# Side-chain replacements in an antibody Fv against UPF0434 protein bsr0601

The target was UPF0434 protein bsr0601: MNAPTERPETSVDPKLLEILVCPLTKGPLEFDSAKQELISRSAKLAYPIRDGIPIMLPEEARKID

The starting Fv, numbered sequentially along VH and VL, was: VH: QVQLVQSGAEVKKPGASVKVSCKASGYTFTDDFLNWMRQAPGQGLEWMGWIDPDEGWKKYADKFQGRVTFTLDTSISTAYMELSRLRSDDTAVYYCARDEDDEGIPFAYWGQGTLVTVSS VL: DVVMTQSPLSLPVTLGQPASISCRSSQSLDLFGLTNTVHWYLQKPGQSPQLLIYKVSNRASGVPDRFSGSGSGTDFTLKISRVEAEDVGVYYCMQNLQTPYTFGQGTKLEIK

Folding the sequences together gives this model.
Amino acid sequence: MNAPTERPETSVDPKLLEILVCPLTKGPLEFDSAKQELISRSAKLAYPIRDGIPIMLPEEARKID
Amino acid sequence: QVQLVQSGAEVKKPGASVKVSCKASGYTFTDDFLNWMRQAPGQGLEWMGWIDPDEGWKKYADKFQGRVTFTLDTSISTAYMELSRLRSDDTAVYYCARDEDDEGIPFAYWGQGTLVTVSS
Amino acid sequence: DVVMTQSPLSLPVTLGQPASISCRSSQSLDLFGLTNTVHWYLQKPGQSPQLLIYKVSNRASGVPDRFSGSGSGTDFTLKISRVEAEDVGVYYCMQNLQTPYTFGQGTKLEIK
């Protein structure tokens, strides 16, 4: 069920639905529901989730000190 | 051989504090996160938090926030868990456990456990 | 918090017979394509817990192939194809999708 009118999902390859991992370390991610972030412990980065979509770009991630 | 050796059993009164040690050997101490769990007598397992031995980054379960402190002495490859303002329902066996972070494996190796008894 | 509910809590089994343990989470563990966040541990009598299965279905080193794990979403299962005496103990599932990491209540496997 696809809601977006501008970009239909008709060309989505099922293999693109693989497990989401940290793009830098390939390590597991954990979900922070309060902050709406995916945490990479191995990279010490928090990837934002915007409008329900994970933004898996290191340059968009918050550094965890 | 990876080993986590914990300090011996403790008996404490309500209101006191306890500090449990976890000495690591057989691997590079700073390579993997350490977790602390506890198990009340006859009960299941409860996660208390983790610590990154490389940089000291910590996460405590909300239930223990404000009462638990994780510390390290990297010169002797040892982690510590201190629990303050003890009450009788803190009676449990406390475990440290090492993740295997490169493989994404939580709690891959466990210490032998430390019984802490809180009684008046 | 994610609640992990195991069943049965007590599992008496005849030697050589199969066993199955269910673990159900209070919310889906397939969030954002983050799967493989369920793990299984065995605590033998008088011992610390030990890793049995990680990432739903991967056996830890030294774990016999009579143990297998499966599941997705909210439903996860540990199976033992033929129970041996050394399998006695308490089995726990655990999720690490989000903190606090949480365990099931445990399933005590006994030989009847």

All structures and outcomes were computed from predicted models of the binding interface, and none was measured.

1. VL Leu34Trp replaced a CDR-L1 leucine that lay against target Leu20 and Leu29. The complex bearing this replacement was predicted to be looser than that of the parent, here the starting Fv. The variant could not be placed reliably, so its contacts were unknown. The indole may have been too bulky for a site suited to leucine.

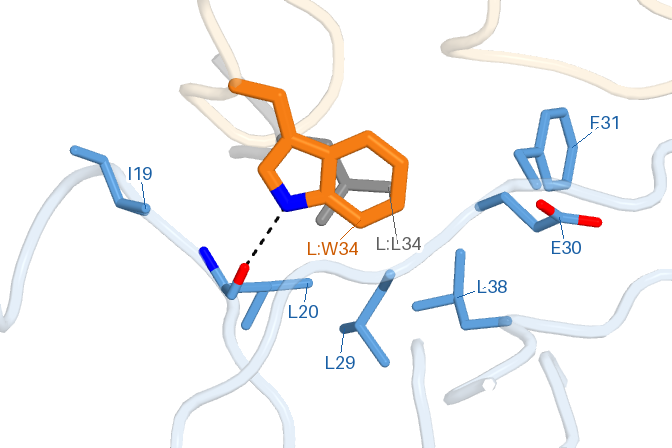
VL Leu34Trp near target Leu20 and Leu29, with the old side chain gray, the new one orange and target residues blue. Each close-up shows one of several predicted models, with close polar atoms joined by dashes; the discussion ignores those that don't recur across predictions.

2. VL Thr35Pro+Asn96Asp changed a CDR-L1 threonine that grazed target Ile19 and a CDR-L3 asparagine that grazed target Glu30. Predicted target engagement was reduced relative to the parent. No dependable binding geometry emerged. Repulsion between the new aspartate and target Glu30 was a plausible cause, although the two replacements were not separated.

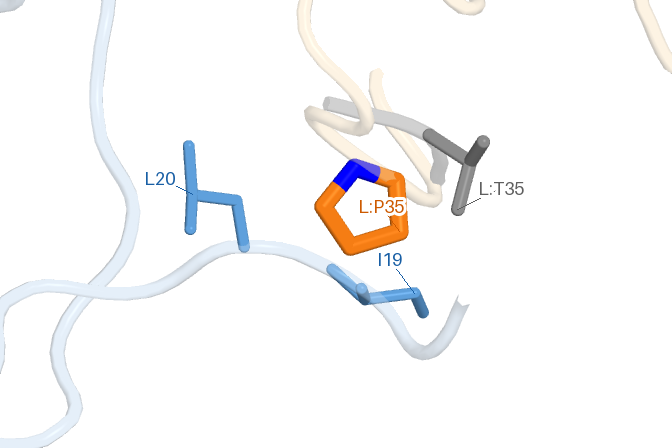
VL Thr35Pro overlaid on the parent's pose, near target Ile19 and Leu20.

3. VH Asp102Leu + VL Thr99Ser altered a CDR-H3 aspartate without steady target contact and a CDR-L3 threonine at the edge of target Glu30. The variant was modelled as the stronger binder and became the parent. VH Leu102 lightly touched target Thr25, Pro28 and Ser42, while VL Ser99 made no persistent contact. Removing an unpaired charge from the rim of the interface may have helped, but neither replacement could be credited alone.

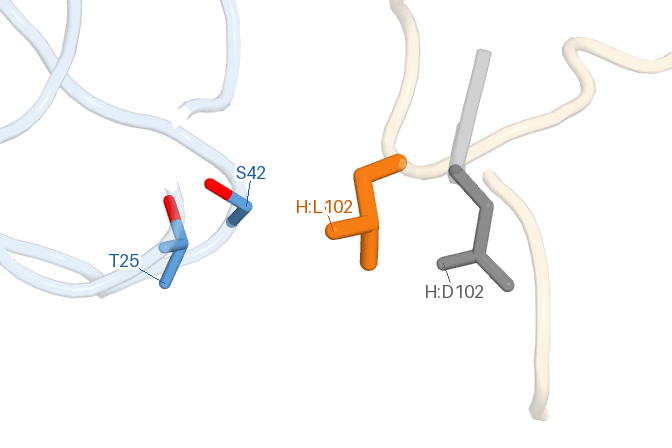
VH Asp102Leu near target Thr25 and Ser42.

4. VH Glu103Trp + VL Leu34Ile changed a CDR-H3 glutamate with no regular target partner and the leucine lying against target Leu20 and Leu29. The complex was predicted to be far looser than the parent's. The model left the binding mode uncertain. Isoleucine branches closer to the backbone and may have fitted the target leucines poorly, or the large tryptophan may have disturbed CDR-H3.

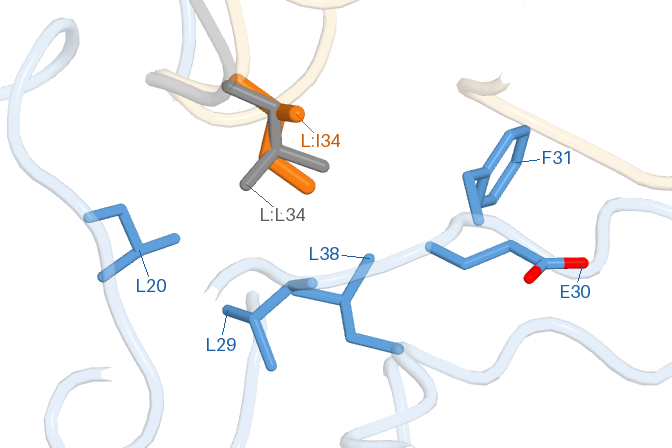
VL Leu34Ile near target Leu20, Leu29 and Leu38.

5. VL Phe32Leu removed a CDR-L1 ring that rested on target Phe31, Ile49 and Pro54. Computed engagement fell below that of the parent. VL Leu32 retained only the contact with target Phe31, and VL Ser99 gained hydrogen bonding to target Glu30. The smaller side chain apparently could not span this hydrophobic patch, a loss that the added polar contacts did not seem to offset.

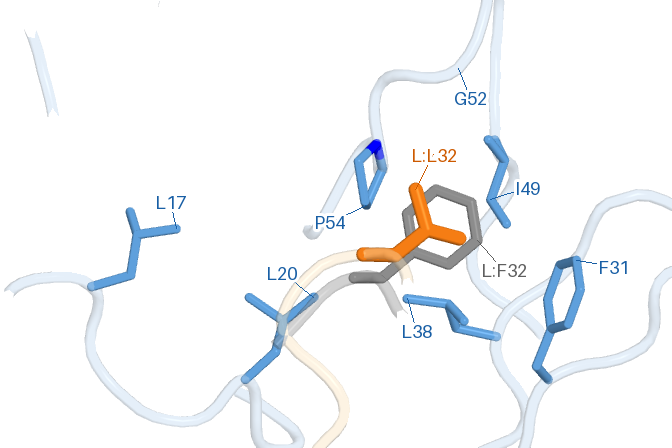
VL Phe32Leu near target Phe31, Ile49 and Pro54.

6. VH Glu55Asp shortened a CDR-H2 side chain that lay along target Lys44 and formed a salt bridge with it. The variant was predicted to be the stronger binder and was carried forward. VH Asp55 kept the salt bridge without the packing. With one methylene fewer, aspartate may have paired with the lysine at a smaller cost in side-chain freedom.

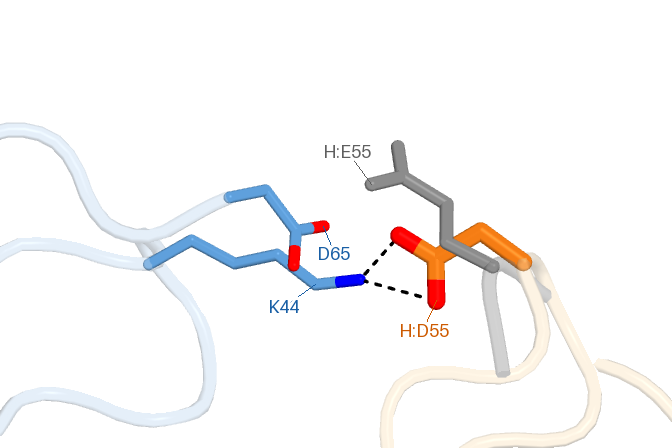
VH Glu55Asp near target Lys44 and Asp65.

7. VL Phe32Leu+Gln98Asn replaced the ring that, in this parent, covered target Phe31, Leu38, Ile49, Gly52 and Pro54, along with a CDR-L3 glutamine resting on target Phe31. The modelled complex was far looser than the parent's. VL Leu32 reached only target Pro54, and VL Asn98 scarcely met target Phe31. Shortening both side chains probably left much of the hydrophobic patch uncovered.

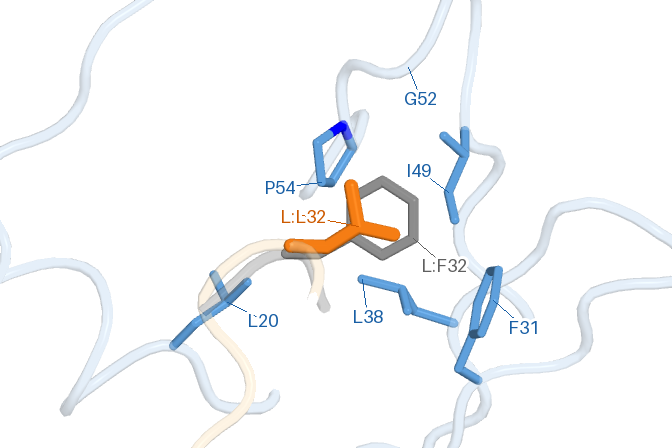
VL Phe32Leu near target Phe31, Leu38, Ile49 and Pro54.

8. VL Leu97Ile altered a CDR-L3 residue that met target Phe31 through both packing and a backbone-to-backbone hydrogen bond. Predicted engagement was comparable to that of the parent, which was retained. VL Ile97 kept the hydrogen bond but lost the packing, and VL Phe32 lost contact with target Gly52. The main chain therefore seemed to matter more than the exact side-chain shape at VL position 97.

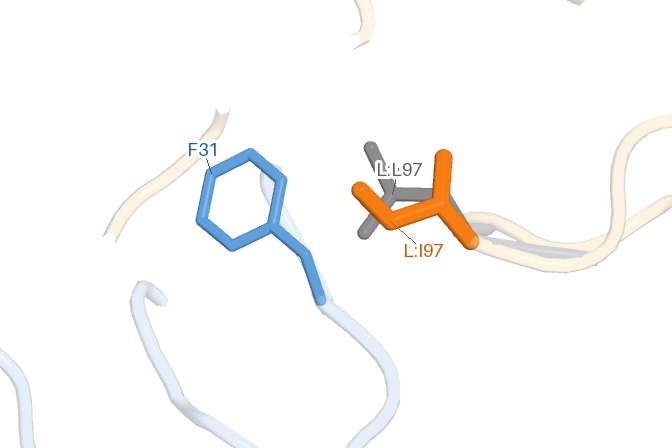
VL Leu97Ile beside target Phe31.

9. VL Phe32Asn+Tyr101Phe changed the ring on the hydrophobic patch around target Phe31 and a CDR-L3 tyrosine that packed against and hydrogen-bonded to target Glu30. The variant was computed to be a far weaker binder than the parent. Its position on the target remained unresolved. A small polar amide would suit the patch poorly, and phenylalanine lacks the tyrosine hydroxyl, so either replacement could have contributed.

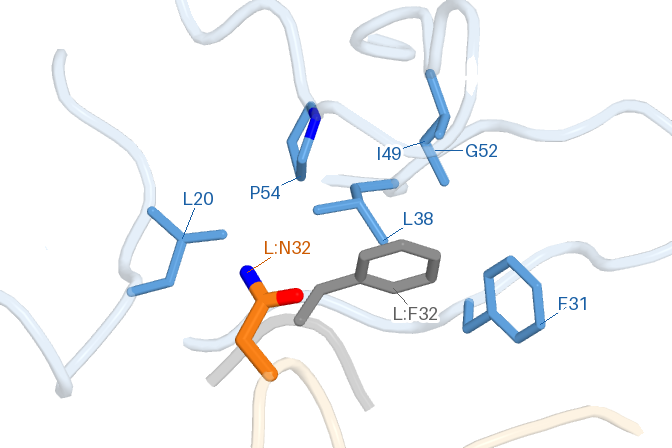
VL Phe32Asn overlaid on the parent's pose, near target Phe31, Ile49 and Pro54.

10. VL Phe32Leu+Leu34Tyr replaced the same ring and the neighbouring leucine, which then contacted target Leu20, Leu29 and Leu38. The complex was predicted to be far looser than the parent's. The Fv shifted, putting VL Leu32 on target Leu20 and Pro54, and VL Tyr34 on target Val12, Leu17 and Leu20. VL Leu31 moved from target Phe31 to Leu20 and Leu38. Target Arg41 gained packing from VH Glu103 but lost its salt bridge with VH Asp101. Reshaping CDR-L1 thus appeared to disturb even the VH contacts, with little return from the new packing.

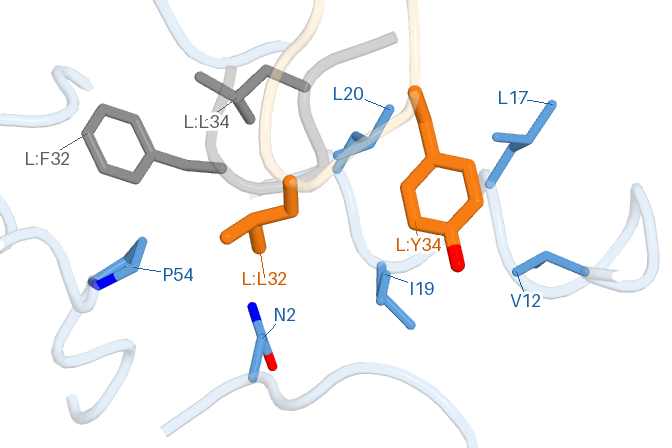
VL Phe32Leu+Leu34Tyr near target Val12, Leu17, Leu20 and Pro54, with the parent overlaid on the new pose.

11. VH Trp50Gln + VL Phe32Tyr changed a CDR-H2 tryptophan lying against target Arg41 and the phenylalanine covering the patch around target Phe31. Modelled engagement was greatly reduced relative to the parent. No trustworthy arrangement of the complex was obtained. Loss of aromatic support for the arginine and addition of a hydroxyl to a nonpolar site were both possible causes.

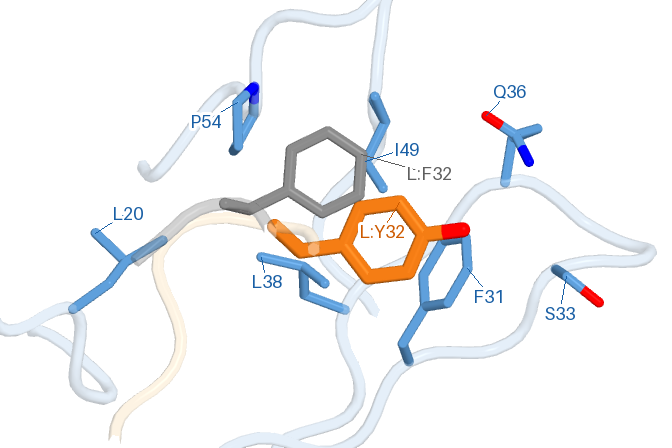
VL Phe32Tyr overlaid on the parent's pose, near target Phe31, Leu38 and Ile49.

12. VL Thr35Pro+Asn36Gly replaced adjacent CDR-L1 residues, neither of which contacted the target consistently in this parent. The variant was predicted to bind more strongly and became the parent. VL Pro35 settled against target Ile19, VL Gly36 made no lasting contact, and VL Phe32 lost target Gly52. Proline added nonpolar packing, and glycine may have let the loop accommodate it. The same proline was present in variant 2, suggesting that the accompanying replacement or the changed parent made the difference.

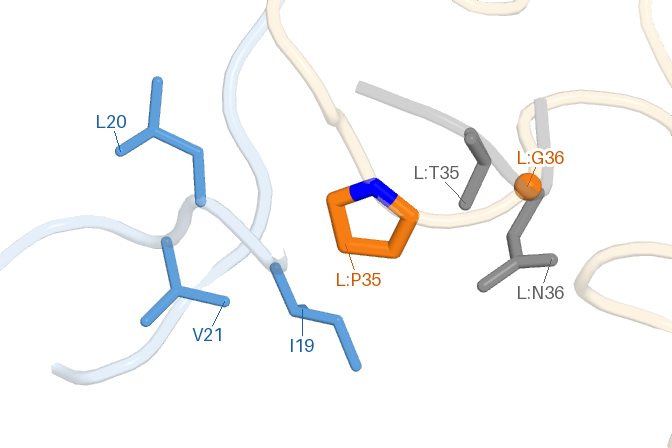
VL Thr35Pro+Asn36Gly near target Ile19, Leu20 and Val21.

13. VL Leu97Phe enlarged the residue that packed against target Phe31 and hydrogen-bonded to its backbone. The complex was expected to be about as tight as that of the parent, which was kept. VL Phe97 preserved both interactions. Hydrogen bonds appeared between the backbones of VL Gly33 and target Leu17, and between VL Ser99 and target Glu30, while VL Leu31 lost target Phe31 and VL Leu34 lost target Leu20. These gains and losses may have cancelled.

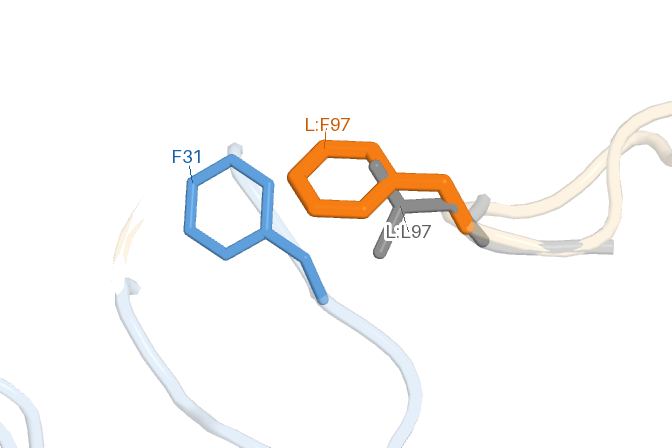
VL Leu97Phe beside target Phe31.

14. VH Phe33Tyr+Asp99Leu altered a CDR-H1 ring that flanked target Arg41 and a CDR-H3 aspartate that formed a salt bridge with it. Predicted engagement was far below that of the parent. The modelled placement was too uncertain to assign contacts. Leucine cannot balance the arginine's charge, which offered a likely explanation, but an effect of the added tyrosine hydroxyl could not be excluded.

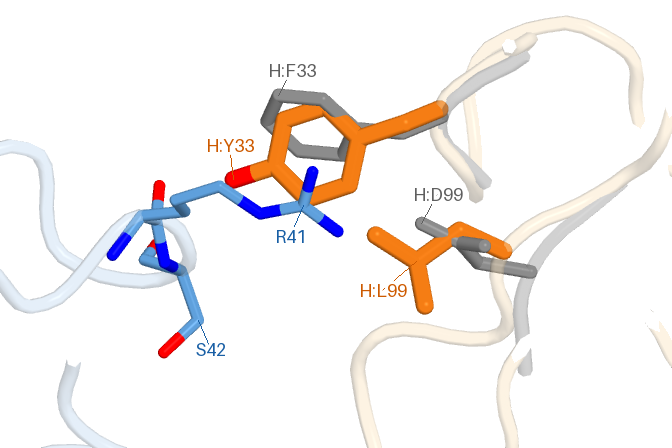
VH Phe33Tyr+Asp99Leu overlaid on the parent's pose, near target Arg41 and Ser42.

15. VL Leu31Pro replaced a CDR-L1 leucine that leaned on target Phe31. The variant was modelled as the stronger binder and was carried forward. VL Pro31 had no steady target contact, but VL Tyr101 regained a hydrogen bond to target Arg41 seen in the starting Fv. The local contacts did not explain the improvement. Proline restricts backbone rotation and may have held CDR-L1 in a favorable shape.

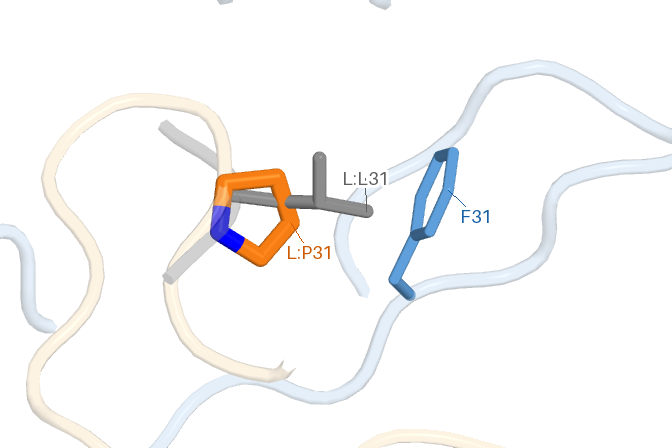
VL Leu31Pro near target Phe31.

16. VL Tyr101Phe removed the hydroxyl from the tyrosine that hydrogen-bonded to target Glu30 and Arg41 and lay against that glutamate. The complex was predicted to be far looser than the parent's. VL Phe101 kept the packing without the hydrogen bonds, and new bonding between VL Ser99 and target Glu30 did not compensate. This single replacement pointed to the hydroxyl as an important link to the charged target residues, consistent with variant 9.

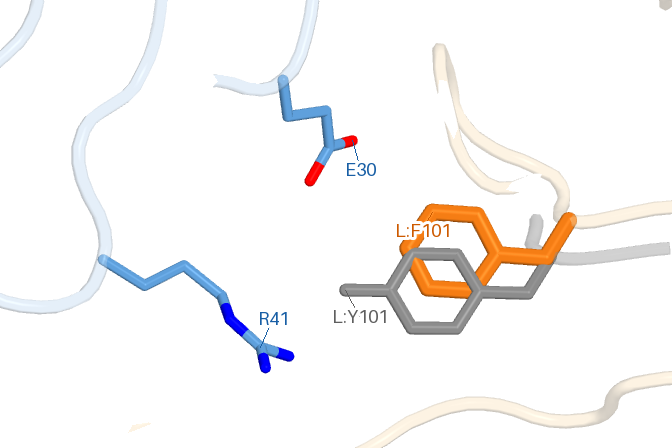
VL Tyr101Phe near target Glu30 and Arg41.

The best design was variant 15, which carried VH Glu55Asp+Asp102Leu and VL Leu31Pro+Thr35Pro+Asn36Gly+Thr99Ser. Its interface was modelled with confidence, and its predicted binding was far better than that of the starting Fv. Its sequence was: VH: QVQLVQSGAEVKKPGASVKVSCKASGYTFTDDFLNWMRQAPGQGLEWMGWIDPDDGWKKYADKFQGRVTFTLDTSISTAYMELSRLRSDDTAVYYCARDEDLEGIPFAYWGQGTLVTVSS VL: DVVMTQSPLSLPVTLGQPASISCRSSQSLDPFGLPGTVHWYLQKPGQSPQLLIYKVSNRASGVPDRFSGSGSGTDFTLKISRVEAEDVGVYYCMQNLQSPYTFGQGTKLEIK

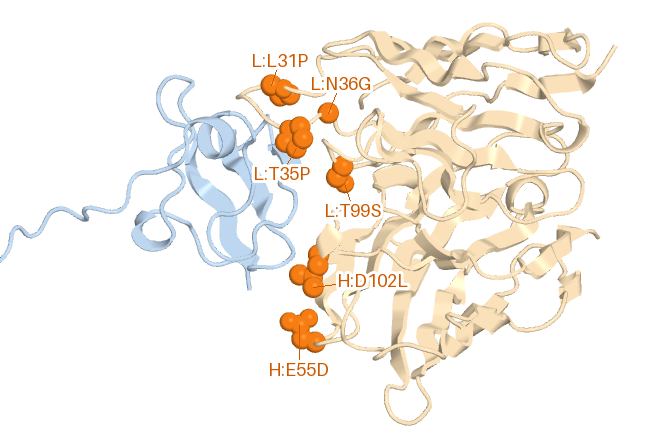
The final complex, with the target pale blue, the Fv pale orange and side chains differing from the start as orange spheres.

Against the target's nonpolar surface, the predictions favored phenylalanine at VL 32, spanning target Phe31, Ile49, Gly52 and Pro54, and leucine at VL 34, on target Leu20 and Leu29. Backbone hydrogen bonds joined VL Gly33 to target Leu20 and VL Leu97 to target Phe31, on which VL Gln98 also rested. VL 97 tolerated isoleucine and phenylalanine. Around this core, proline was favored at VL 31, as was a proline-glycine pair at VL 35 and 36.

Against the charged residues, the favored design surrounded target Arg41 with the rings of VH Phe33 and Trp50 and the carboxylates of VH Asp99 and Asp101. The VL Tyr101 hydroxyl linked that arginine to target Glu30. Target Lys44 was better matched by aspartate than glutamate at VH 55, while VH Trp57, never varied, lay across target Arg41, Lys44 and Ile64. The predictions argued most directly against shrinking VL Phe32, enlarging VL Leu34 or removing the VL Tyr101 hydroxyl. From paired replacements only, they also argued against stripping aromatic or acidic partners from target Arg41 and against placing an acid beside target Glu30.